# Substitutions in a minibinder against an ArnR1-like protein

The target was an ArnR1-like winged helix-turn-helix domain-containing protein from unclassified Nitrososphaerota.

Target sequence: MSGELHIIDNILKQSVTGWGNRDWIDILENILETCENGSLKTHVKYRCNLGSQKTAQYMQFLQNHDLVESVRSSSSKLQMFKTTKTGKRYVEAYKQIERIFKER

Starting binder sequence: SRRELRRILRRARRAVRDALEAVLAEPNASAALRERLRRRLRRFVARQPGLGPRRARALRIGFEGVLDALEN

Modelled complex:
């Protein structure tokens, strides 16, 4: 309980800092899209333009909600992260919400 | 008017974001919390007559989908 609240609280505080702050909800969606076919954590970091500590915090949050799962790459022995079926449903629902705000 | 619609949409986006933040701030979010947030969204949408029934439905469906995904 306290660990998950701490992660969420840190994410929310980042949205208030003023520079380089994208909406954390948009960042979650970007990470889930990046991991659709499996991704290394370092690739997520660079693709989503995040620091290493923030990347770890977002990944822990996503794993805690079963939106992303850890898998082992058979070729590199590195830990890969792949968006789950639940994570894909989250992305589709979020896109439907965003579509309303982007209609012209 | 187009200006009024933009104001409504900005307020709707903020309301949705506030609801999601409330869910994520409570790690043991219960069915009661989710139902409370659904009620808040319905109430907000009802007070925005310029939003239109199509947009109102789409917003509710999307919000329900996000909540359902976070529950599982």
């Amino acid at each position: 309980m306290s660990g998950e609240l701490h992660i969420i609280d840190n994410i929310l505080k980042q949205s208030v800092t003023g520079w380089g702050n994208r909406d954390w909800i948009d960042i979650l969606e970007n990470i889930l899209e990046t991991c659709e076919n499996g991704s290394l954590k370092t690739h997520v970091k660079y693709r989503c333009n995040l620091g290493s500590q923030k990347t770890a915090q977002y990944m822990q949050f996503l794993q805690n909600h079963d939106l992303v799962e850890s898998v082992r790459s058979s070729s590199s022995k590195l830990q890969m992260f792949k968006t789950t079926k639940t994570g894909k449903r989250y992305v589709e629902a979020y896109k439907q919400i965003e579509r309303i705000f982007k209609e012209r | 008017s187009r200006r009024e619609l933009r104001r409504i949409l900005r307020r709707a986006r903020r309301a949705v974001r506030d609801a999601l933040e409330a869910v994520l701030a409570e790690p043991n979010a219960s069915a009661a919390l989710r139902e409370r947030l659904r009620r808040r969204l319905r109430r907000f949408v009802a007070r925005q007559p310029g939003l239109g029934p199509r947009r109102a439905r789409a917003l509710r469906i999307g919000f329900e989908g996000v909540l359902d995904a976070l529950e599982n």

All structures and outcomes here were predicted by computer, and none was tested experimentally.

## The binder's helices and first loop

The first candidate carried A12R in binder helix 1. The starting design could not be placed reliably on the target, so none of its residues, A12 included, had assignable partners. With A12R present, the binder's predicted hold loosened. The placement remained uncertain, and no contact could explain the loss.

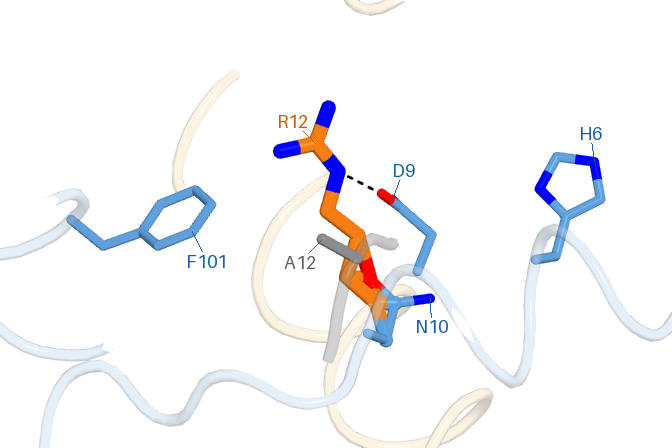
A12R near target H6, D9, N10 and F101, with the old binder overlaid on the new pose, the old side chain gray, the new one orange and target residues blue. The close-ups each come from a single predicted structure, whose polar contacts are dashed; the description keeps to bonds found in a majority of the models.

N28L exchanged a polar side chain for a hydrophobic one in the loop after binder helix 1. Its computed effect on binding was neutral. No clear binding mode emerged, and the substitution was not kept.

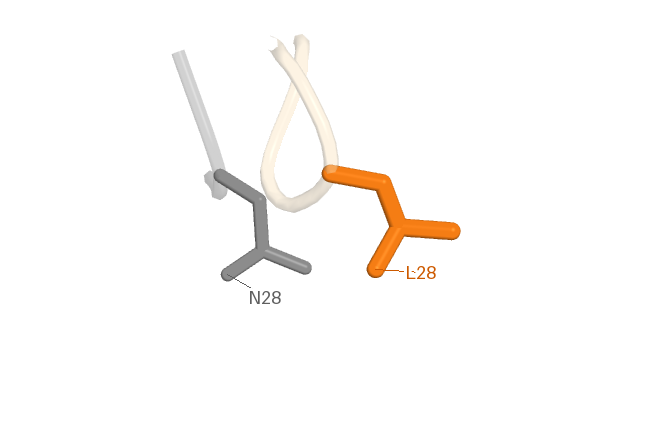
N28L, with the old binder overlaid on the new pose and no target residue close enough to draw.

L70N put a polar amide in place of a leucine near the end of binder helix 3. Due to this substitution, the modelled interaction was undermined. Lost hydrophobic surface was a possible cause, though there was no dependable pose to support it.

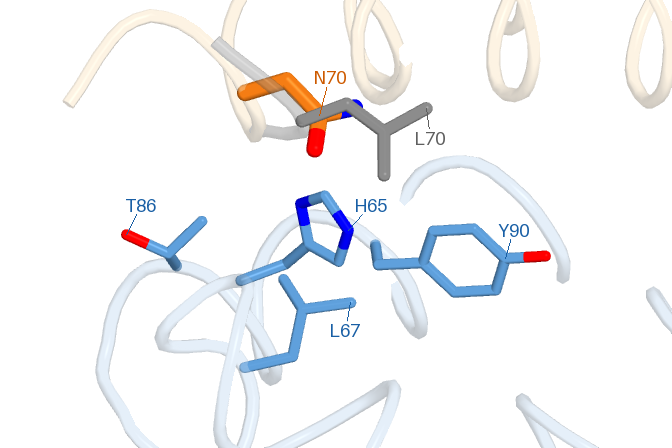
L70N beside target H65, L67, T86 and Y90.

P27N removed a proline from the binder's first loop. The change was predicted to hurt binding. Contacts could not be assigned, but proline restricts the backbone, and the loop may have needed that stiffness.

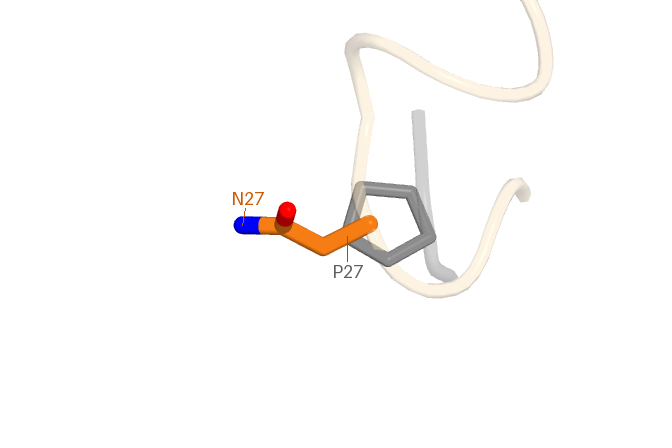
P27N, with the old binder overlaid on the new pose and no target residue within drawing range.

P27Q replaced the same proline with glutamine. With it, the binder's hold was expected to loosen. The pose was again unclear, but similar outcomes for both amides suggested that losing proline was the problem.

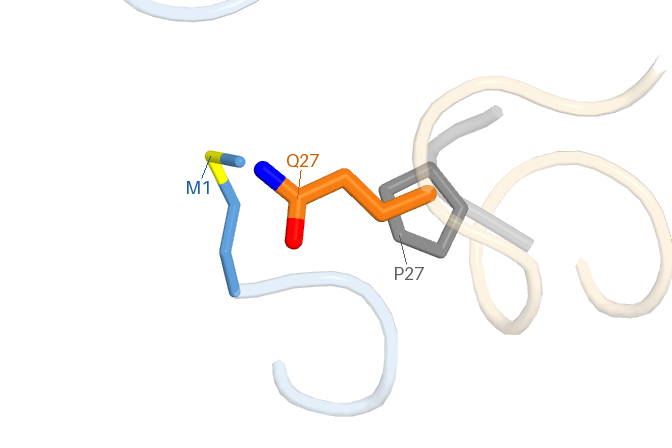
P27Q near target M1, with the old binder overlaid on the new pose.

## Along helices 1 and 3

The next candidate combined L9M and L24S, replacing two leucines of binder helix 1 with a flexible methionine and a small polar serine. Their predicted effect on binding was negative. The complex stayed ill-defined, and neither substitution could be blamed separately.

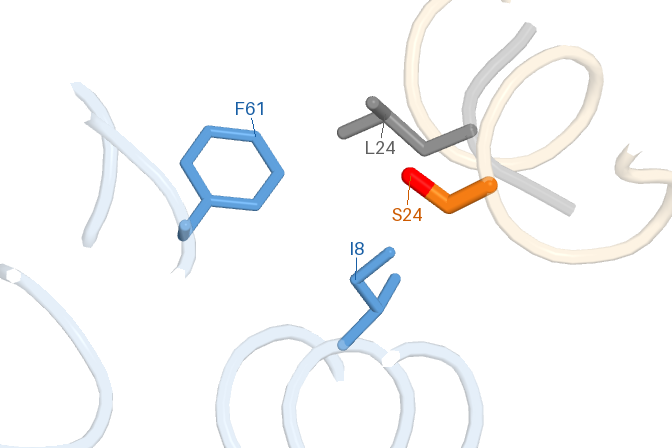
L24S near target I8 and F61, with the old binder overlaid on the new pose.

A12Q and A25G together replaced two alanines in the same helix. The pair undermined the computed interaction. Alanine favors helices, especially compared with glycine, so helix stability may have suffered, but no reliable contacts offered an explanation.

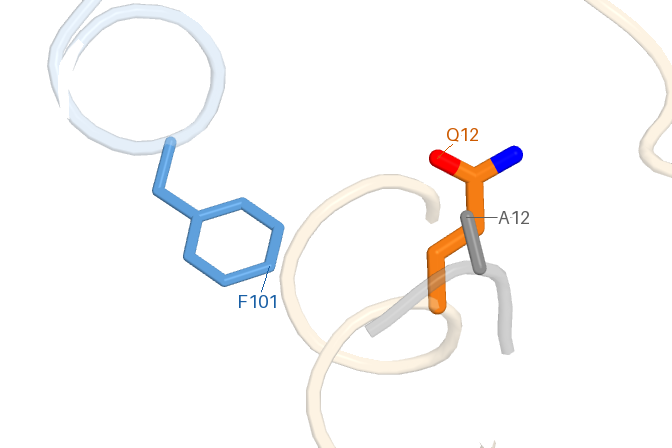
A12Q beside target F101.

G62L added a bulky side chain at a glycine in binder helix 3. This change hurt predicted binding. Crowding was conceivable, although the binder's position was too uncertain to show it.

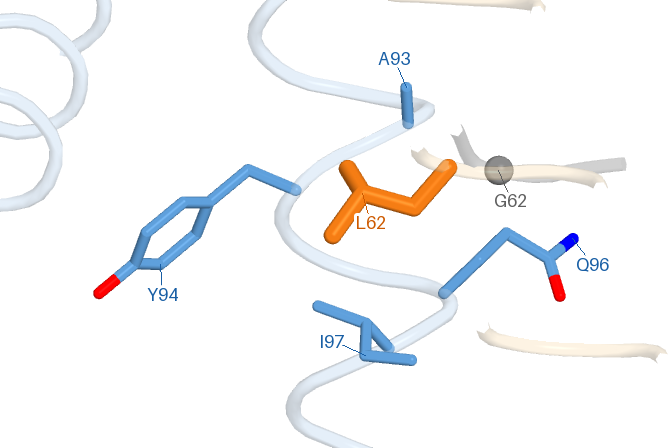
G62L among target A93, Y94, Q96 and I97.

E26M removed a negative charge from the binder's first loop. With methionine there, the modelled hold loosened. No trustworthy pose accounted for this, and the starting sequence remained the best design so far.

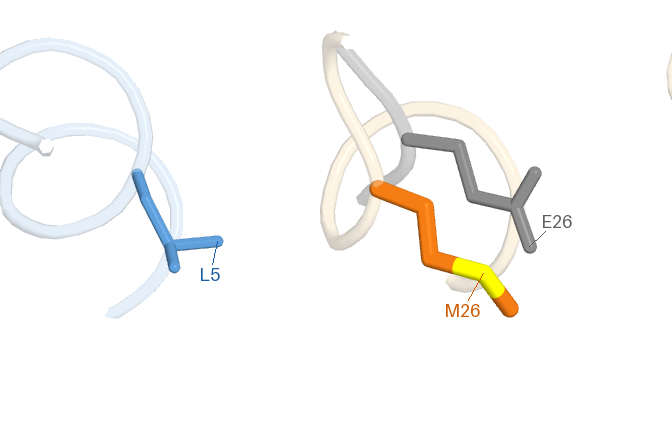
E26M near target L5.

L9G removed a helix 1 side chain whose partners were likewise unknown. The predicted effect on binding was strongly positive, and this became the best design so far. The binder now took a well-defined position, with G9 just grazing target F101. Since glycine usually destabilizes helices, the likely benefit was room: leucine, and perhaps the earlier methionine, may have kept the helix from settling against the target.

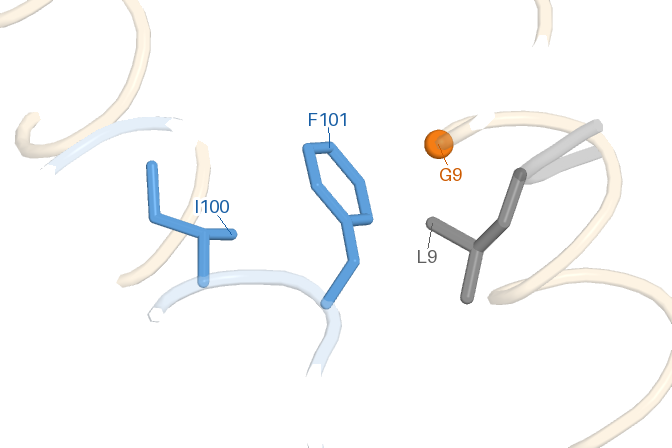
L9G beside target I100 and F101.

## The target surface from Y90 to F101

On the L9G background, A69Y enlarged a helix 3 alanine that rested against target Y90. The computed interaction was essentially undisturbed, and the substitution was not kept. Y69 reached target H65 and L67 as well as Y90, and binder V66 gained packing with target Y94, but binder R13 lost its hydrogen bond to that tyrosine. The gains and the loss may have cancelled.

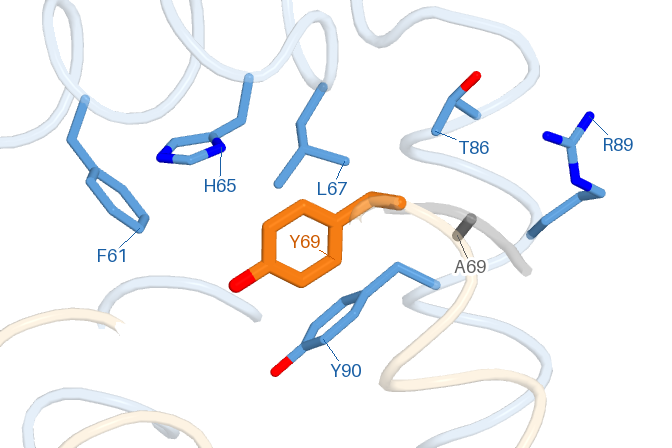
A69Y among target F61, H65, L67, T86, R89 and Y90.

L59I altered a helix 3 leucine nestled against target I97, I100 and F101. The change was predicted to hurt binding severely, and the binder could no longer be placed with confidence. Isoleucine is as large as leucine but branches nearer the backbone, so this hydrophobic patch probably demanded a particular shape.

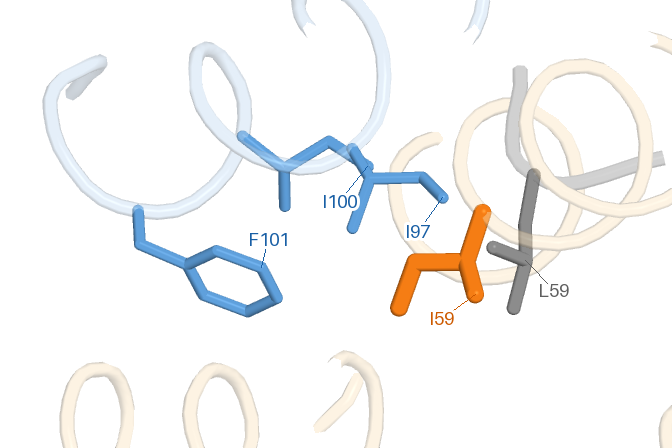
L59I against target I97, I100 and F101.

R13Y and A69N came together. Binder R13, in helix 1, had lain against target D23 and I25, formed salt bridges with D23, D26 and E98, and hydrogen-bonded to Y94, while binder A69 had touched target Y90. With both substitutions present, the predicted hold loosened greatly, and the defined pose was lost. Removing a positive charge from an acidic patch was a plausible cause, but the contribution of A69N could not be separated.

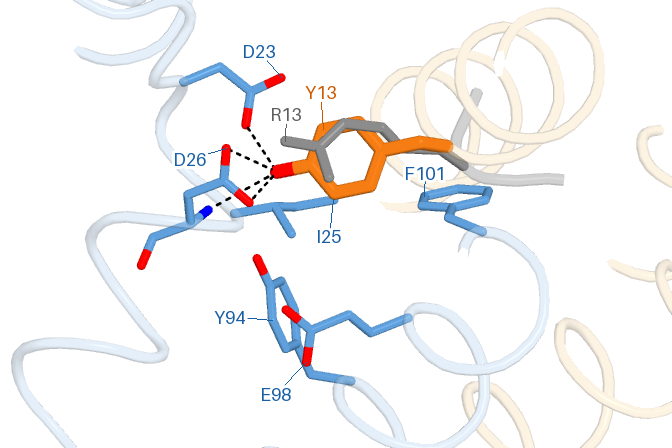
R13Y among target D23, I25, D26, Y94, E98 and F101.

L5R replaced a helix 1 leucine that leaned on target F101. Its effect on modelled binding was negative. R5 lost that packing and sat close to target R104, so repulsion between like charges probably compounded the loss. The design carrying only L9G remained the best so far.

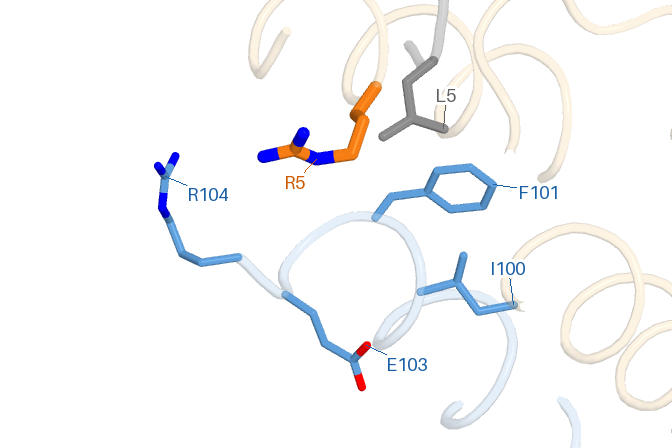
L5R near target I100, F101, E103 and R104.

## Around target F61, H65 and Q96

L24A shortened a residue late in binder helix 1 that had contacted target I8 and F61. Due to this substitution, the predicted interaction was reinforced, and L24A was carried forward with L9G. A24 touched target E4 instead, while binder E21 lost contact with target L12. These contacts did not readily explain the gain, though a small, helix-favoring residue may have eased the fit.

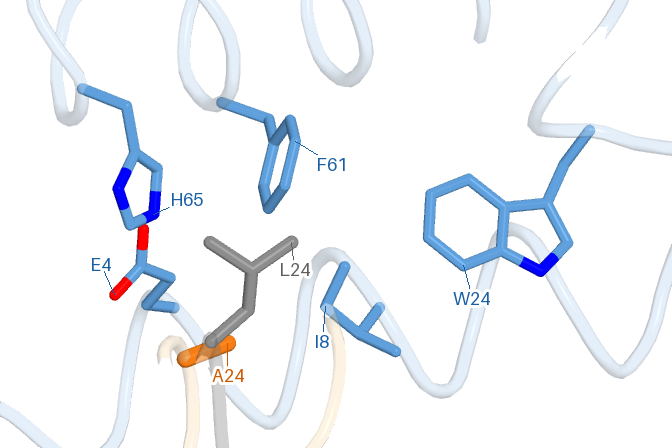
L24A among target E4, I8, W24, F61 and H65.

The next candidate paired R34Y in helix 2 with I61E in helix 3. Binder R34 had no consistent partner, and binder I61 only brushed target Q96. The pair helped computed binding, and both joined the best design so far. Y34 made glancing contact with target H65, E61 hydrogen-bonded to target Q96, and binder R6 gained a salt bridge with target E103. The polar contacts may have supplied the benefit, but neither substitution was tested alone.

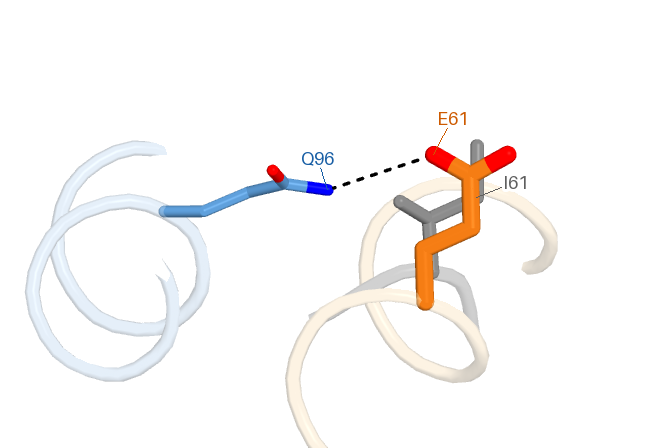
I61E beside target Q96.

V66I lengthened a helix 3 valine seated against target Y90 and A93. With isoleucine present, the predicted hold stayed about the same, so valine was retained. I66 contacted target Y90 and Y94, while binder R6 lost its salt bridge to target E103 and binder L51 its packing with target F101. The extra bulk seemed to be accommodated without net benefit.

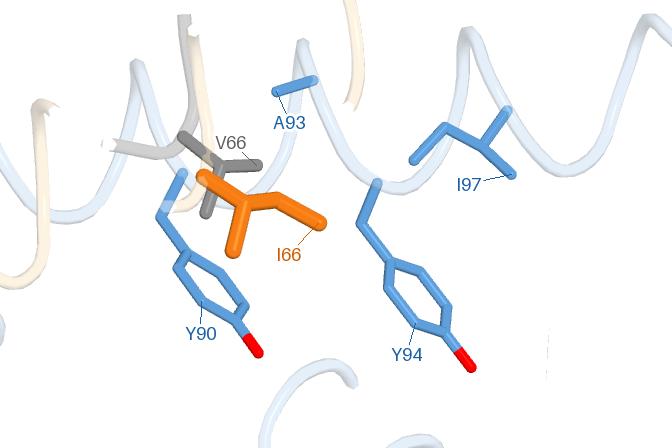
V66I among target Y90, A93, Y94 and I97.

A69I and L70M changed neighbors at the end of helix 3. Binder A69 had touched target Y90, while binder L70 had fitted against target F61, H65 and Y90, with a backbone hydrogen bond to H65. Their predicted effect on binding was strongly negative. I69 reached target R89 and Y90, but M70 kept only its packing with H65. Despite some new packing along helix 1, the binder also lost its hydrogen bonds to target Q96 and its salt bridge to E103. The pair may have shifted the whole binder, though the cause could not be pinned on either substitution.

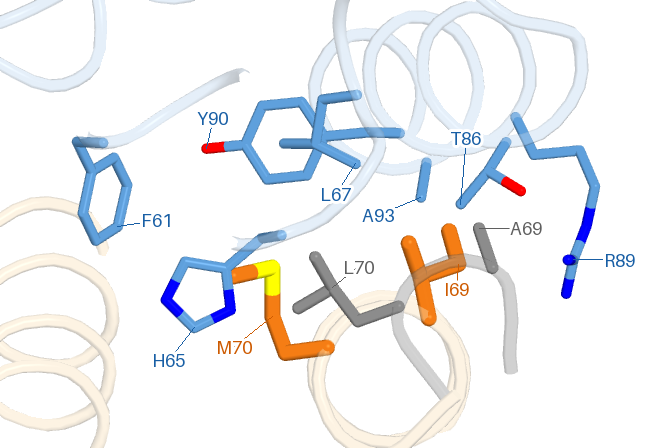
L70M and A69I among target F61, H65, L67, R89 and Y90.

## The interface as a whole

The best design overall carried L9G, L24A, R34Y and I61E, and was predicted to bind far better than the start, with a confidently modelled interface.

Final binder sequence: SRRELRRIGRRARRAVRDALEAVAAEPNASAALYERLRRRLRRFVARQPGLGPRRARALREGFEGVLDALEN

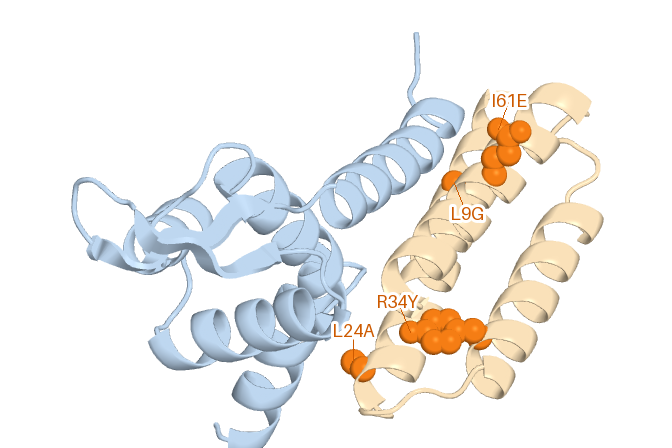
The final complex, with the target pale blue, the binder pale orange and side chains that differ from the start shown as orange spheres.

The predictions favored close hydrophobic packing around target I97, I100 and F101. Binder L59 touched all three, with binder L5, I8, A12 and L51 also meeting F101, and binder F63 meeting I97. Binder V66, A69 and L70 covered target Y90, with L70 extending to target F61 and H65. Small residues were preferred at binder positions 9 and 24: glycine at 9 gave the largest predicted gain, and alanine at 24 lay against target F61 in the final model.

The favored design also matched the target's polar groups. Binder R13 paired with target D26 and Y94, binder R6 with target E103, and binder E61, introduced alongside Y34, with target Q96.

The predictions argued against arginine at binder positions 5 or 12, isoleucine at 59, leucine at 62, asparagine at 70, and the loop substitutions tried at 26 and 27. They also strongly disfavored the paired changes that removed R13 or L70. Enlarging binder residue 66 or 69 alone brought no expected advantage, so the predictions rewarded a matching shape and suitable polar partners over added bulk.